# Editing a minibinder against ATP synthase subunit delta

The target was ATP synthase subunit delta from Myxococcia, possibly a single domain of it.

Target sequence: MAAPIGKRYARALLELAQESNQLPKIGKDLDDLDNTWAESAELRAVFATPEVTAEARRKVIEGMAARMGLAPFVKTLLFLLSDRRRMRYLPDVIDAYRLLSESIDKQLRAEITTAVPMPETYYAQVQKELERGTGQKILLTRKEDPSIIGGVITRLGDRVLDGSLKTRLMELQDQLHDR

Starting binder: QLKKEFEKMVKLFNRLSKEYIKEIKELEEKLKKASPEEKEEIKAEMEELQKEFQEEFREFMKDMEEMMKEMEEEESQ

Every structure and binding outcome here is a prediction from a modeled interface, not a measurement.

## Around the target's R84

The F13→E variant was set against the parent sequence (the best design so far), and its predicted binding was indistinguishable. In the binder's first helix, F13 had only grazed the target's R84, whereas glutamate formed a salt bridge with it. The new charge pair brought no clear gain, so F13 stayed.

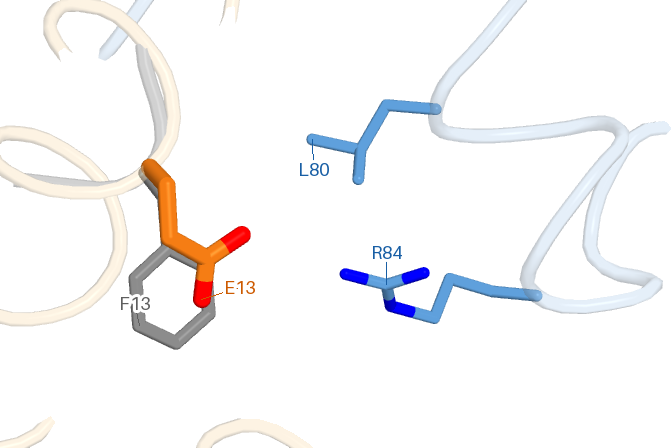
F13→E near target L80 and R84, with the old side chain gray, the new one orange and target residues blue. Each close-up shows one of several predicted models, with close polar atoms joined by dashes; a bond that most other predictions lack is treated as absent in the text.

The binder bearing E56→T was predicted to stick far less well than the parent sequence. From the second helix, E56 had formed salt bridges with target R84 and R86. Threonine touched and hydrogen-bonded to R84, but the pose shifted: binder E55 paired with R84, and binder K8 left target T76. A short, neutral side chain apparently could not replace the acid.

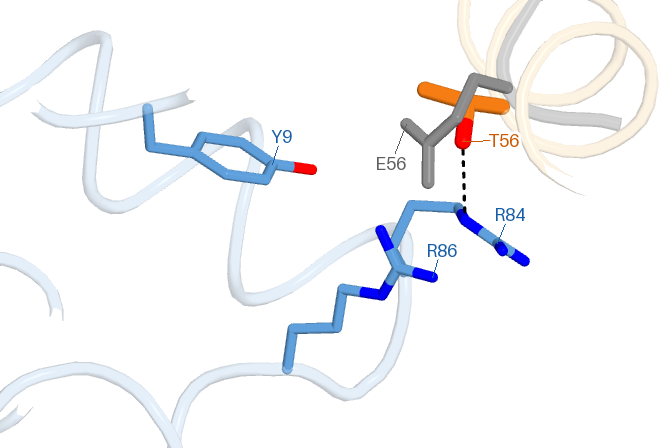
E56→T with target Y9, R84 and R86, the old binder laid onto the new pose.

## Along the binder's first helix

The binder with E5→K/R15→M/E56→A fell far short of the parent sequence in predicted binding. No reliable docking emerged. Although E5→K removed a like-charge pairing with target E62, the other edits took away R15's salt bridges to target E15 and E19 and E56's to the arginines. Those losses plausibly mattered, but cannot be separated.

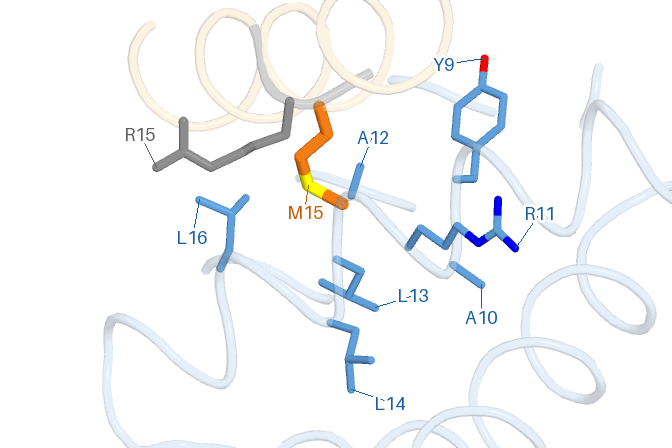
R15→M on the earlier design's pose, with target Y9, R11, A12 and L16 among the residues drawn.

With Y20→E, the binder was expected to bind far worse. The tyrosine had lain against target R8, and without it the model found no convincing placement. Glutamate complements arginine's charge, so the result suggests that the ring's broad surface mattered more here.

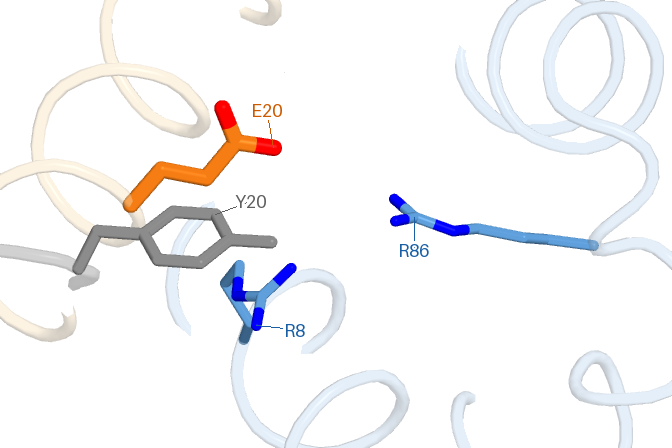
Y20→E with target R8 and R86.

Compared with the parent sequence, the E5→Y variant had inferior predicted binding. Tyrosine traded the glutamate's proximity to target E62 for contact with target F79. That looks like a favorable exchange, and the contacts do not explain the decline.

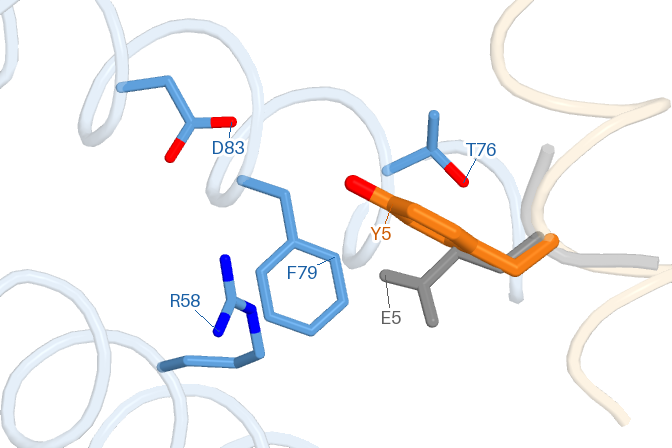
E5→Y with target R58, T76, F79 and D83.

The binder bearing K8→N was predicted to hold the target better, and it became the parent sequence. Lysine had rested against target P72, F73 and T76, and asparagine kept to F73 and T76. Nothing was added at this position, so the benefit may have come from removing a positive charge beside a largely nonpolar patch.

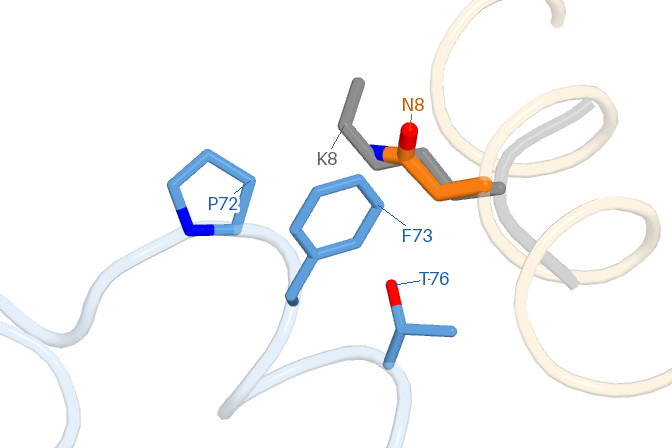
K8→N with target P72, F73 and T76.

The binder with R15→K roughly matched the parent sequence in computed binding. Like arginine, lysine lay along target A12, E15 and L16 and formed salt bridges with target E15 and E19. Either long, positive side chain seemed to serve, and R15 was retained.

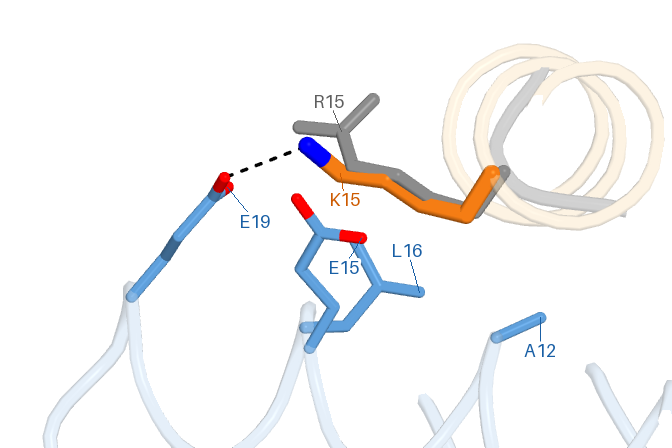
R15→K with target A12, E15, L16 and E19.

Making the edit L16→S left predicted binding far worse. The binder's leucine had nestled against target R8 and Y9, and the serine variant could not be placed with confidence. A small hydroxyl side chain probably left that surface uncovered.

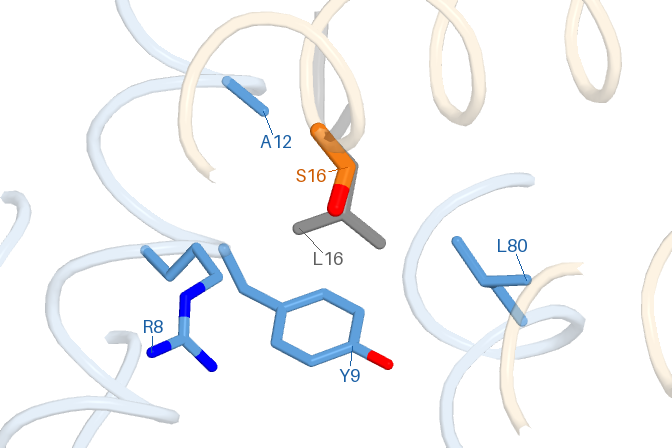
L16→S on the earlier design's pose, with target R8, Y9, A12 and L80.

The E5→R/K18→N/E23→K variant was set against the parent sequence, and its modeled binding was far inferior, with no dependable pose. In the parent sequence, binder E5 now paired with target R58, binder K18 with target E15, and binder E23 with target R8. Reversing both acids and neutralizing the lysine probably spoiled this charge matching, though no single edit can be blamed.

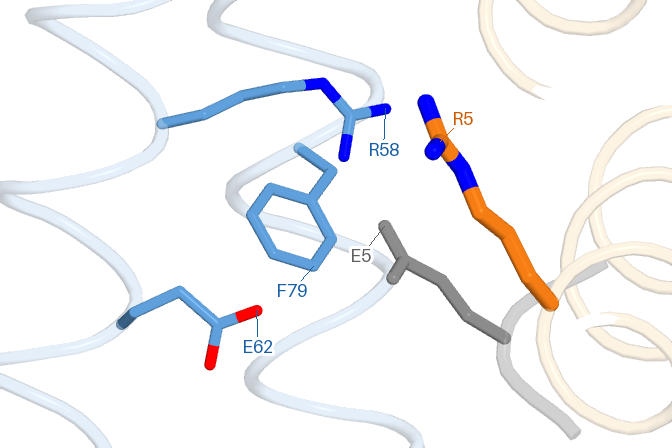
E5→R on the earlier design's pose, with target R58, E62 and F79.

## The target's nonpolar patch

The binder bearing L12→P/L16→A/E23→D was predicted to stick far less well, and its position on the target was unresolved. Binder L12 had sat among target A12, L16, T76, L77 and L80. Proline tends to disrupt a helix, alanine offers less surface to target R8 and Y9, and aspartate shortens the reach toward R8. Any of these could have contributed.

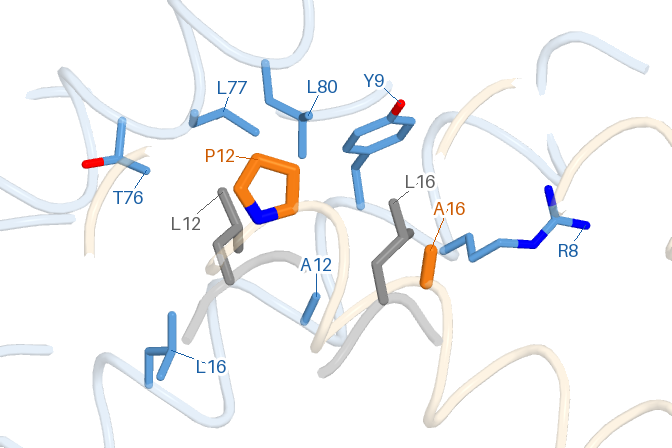
L12→P/L16→A on the earlier design's pose, with target R8, Y9, A12, L16, T76, L77 and L80.

The binder with N8→E/L12→R/E19→L greatly underperformed the parent sequence in the prediction, yielding no trustworthy complex. The edits placed charges where binder N8 and L12 had met mostly nonpolar surface, and removed an acid lying against target R8 and R11. Burying arginine at position 12 is a likely cost, but it was not tested alone.

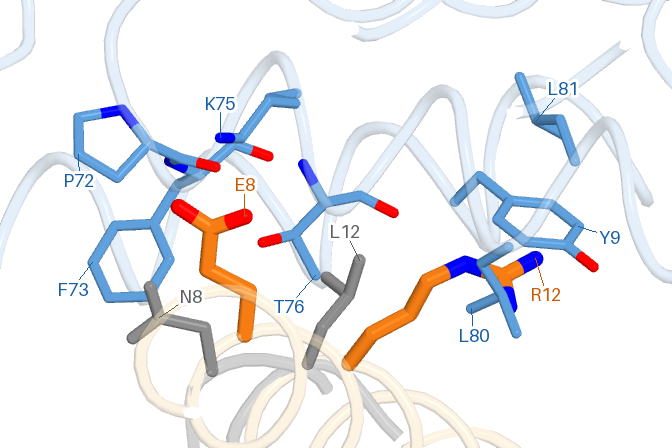
L12→R/N8→E on the earlier design's pose, with target residues including F73, T76 and L80.

With E5→K/N8→Q/L12→E, binding was expected to be far worse. Again the docking was uncertain. The variant lost binder E5's partnership with target R58, lengthened the amide beside target F73 and T76, and aimed an acid at the target's leucines. This fits a dislike of buried charge of either sign without proving it.

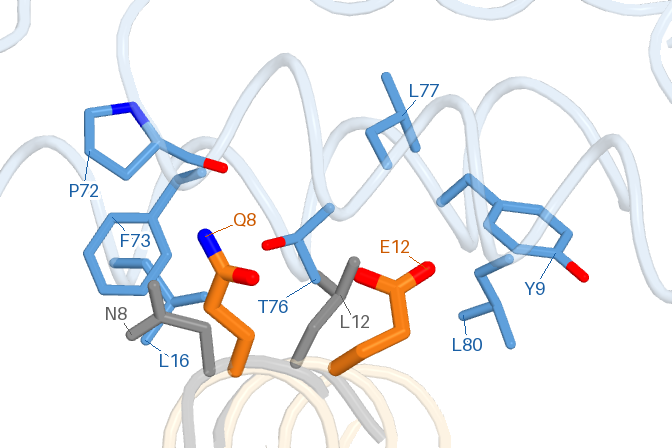
L12→E/N8→Q on the earlier design's pose, with target residues including L16, F73, T76, L77 and L80.

The N8→F variant could not be told apart from the parent sequence in predicted binding. The ring kept asparagine's contacts with target F73 and T76 and reached P72, while binder L12 lost touch with target A12. Position 8 thus appeared to accept very different uncharged side chains, and N8 stayed.

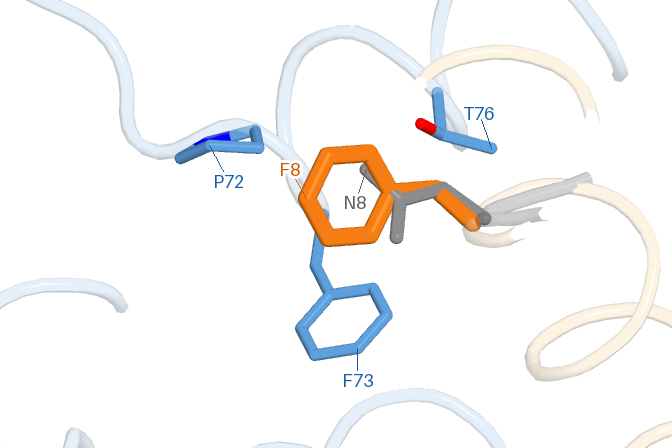
N8→F with target P72, F73 and T76.

## The second helix and its neighbors

The binder bearing M9→V/K22→F/E56→Q was predicted to hold on far less well. Valine only brushed target T76 and L80, which methionine had covered. F22 shed lysine's like-charge pairing with target R11 but found no lasting partner. Q56 exchanged a salt bridge to target R86 for hydrogen bonds to target Y9 and R84, and binder E23 settled against target R8. The lost packing and lost charge were both plausible causes.

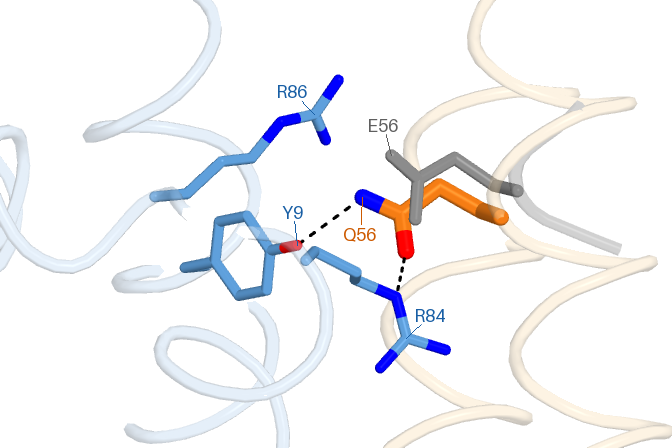
E56→Q with target Y9, R84 and R86.

The binder with N8→Q/E23→M/E56→A trailed far behind the parent sequence in computed binding, with no clear bound arrangement. Besides lengthening the amide near target F73 and T76, it removed the acids that had paired with target R8 and R86. The result was consistent with those arginines needing acidic partners, although the edits were not separated.

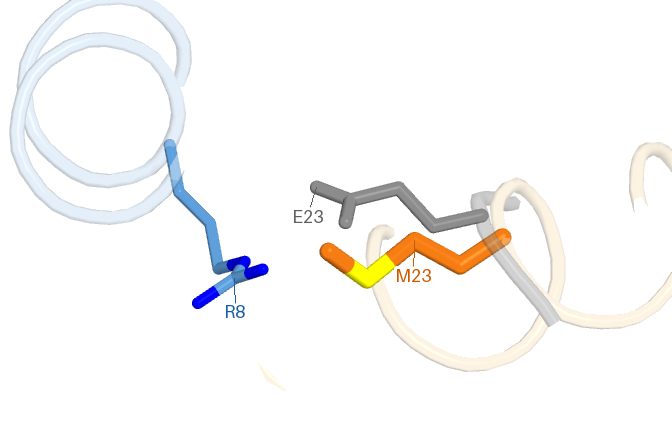
E23→M on the earlier design's pose, with target R8.

With D63→R, the binder was expected to bind better, and this variant became the parent sequence. Aspartate had pressed against the like-charged target D83, whereas arginine formed a salt bridge with it. Binder E55 also gained a salt bridge to target R84, and binder E56 a hydrogen bond to target Y9. Turning repulsion into attraction apparently outweighed the new proximity to target R58.

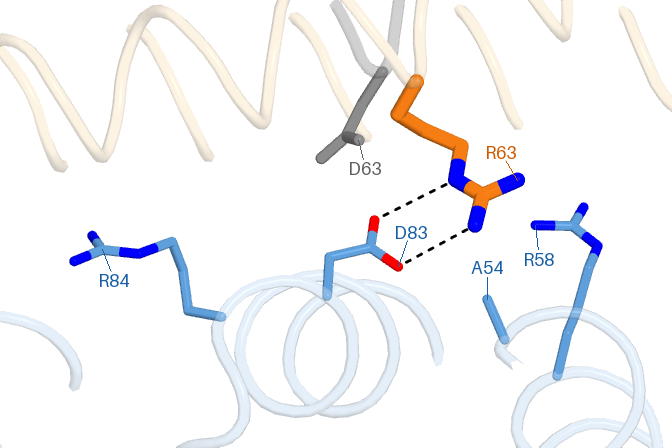
D63→R with target A54, R58, D83 and R84.

The L12→F/E52→D/M68→T variant was set against the parent sequence, and its predicted binding was superior, so all three edits were kept. F12 preserved leucine's contacts and extended to target L13. D52 retained the salt bridges to target R84 and R86, adding another to R8 and a backbone hydrogen bond to R84. Neither residue at position 68 steadily touched the target.

Elsewhere, binder E5 left target F79 and paired with K75, binder Y20 hydrogen-bonded to target R86, and binder N8 lost target T76. Fuller packing and better charge pairing could each explain the gain, but no variant isolated them.

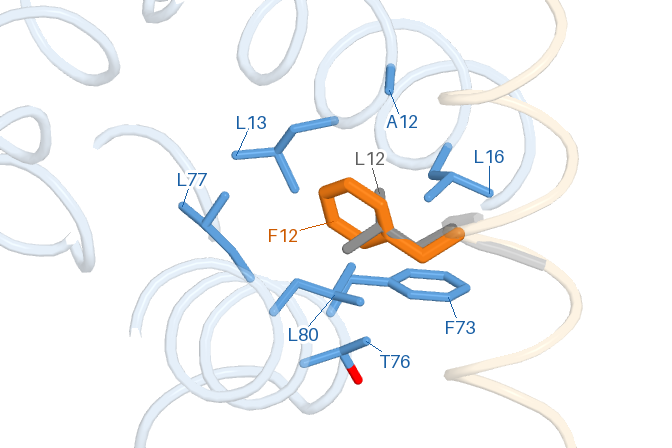
L12→F with target A12, L13, L16, F73, T76, L77 and L80.

## What the target wants

The best design carried K8→N/L12→F/E52→D/D63→R/M68→T. It had a confidently modeled interface and was predicted to bind far better than the starting binder.

Final binder: QLKKEFENMVKFFNRLSKEYIKEIKELEEKLKKASPEEKEEIKAEMEELQKDFQEEFREFMKRMEEMTKEMEEEESQ

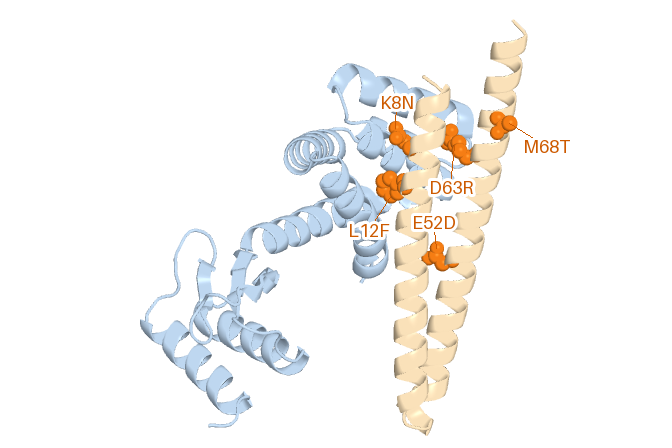
The whole final complex, with the target pale blue, the binder pale orange and side chains that differ from the start as orange spheres.

The predictions favor a nonpolar center on the binder's first helix: leucine or phenylalanine at 12 among the target's leucines, leucine at 16 against target R8 and Y9, tyrosine at 20 against target R8, and probably methionine at 9 over target T76 and L80. At binder position 8, beside target F73, they prefer an uncharged residue to lysine.

Around that center they favor matched charges: an acid at binder 56 for target R84 and R86, arginine or lysine at 15 for target E15 and E19, and arginine at 63 for target D83. Acids at binder 5, 23 and 52 also suit the target's basic residues, though the evidence at 23 and 52 comes only from combined edits.

They argue against a small polar residue at binder 16, an acid at 20, tyrosine at 5 and neutralizing 56, and less directly against charge or proline at 12. An added contact alone, even a salt bridge, did not guarantee better predicted binding.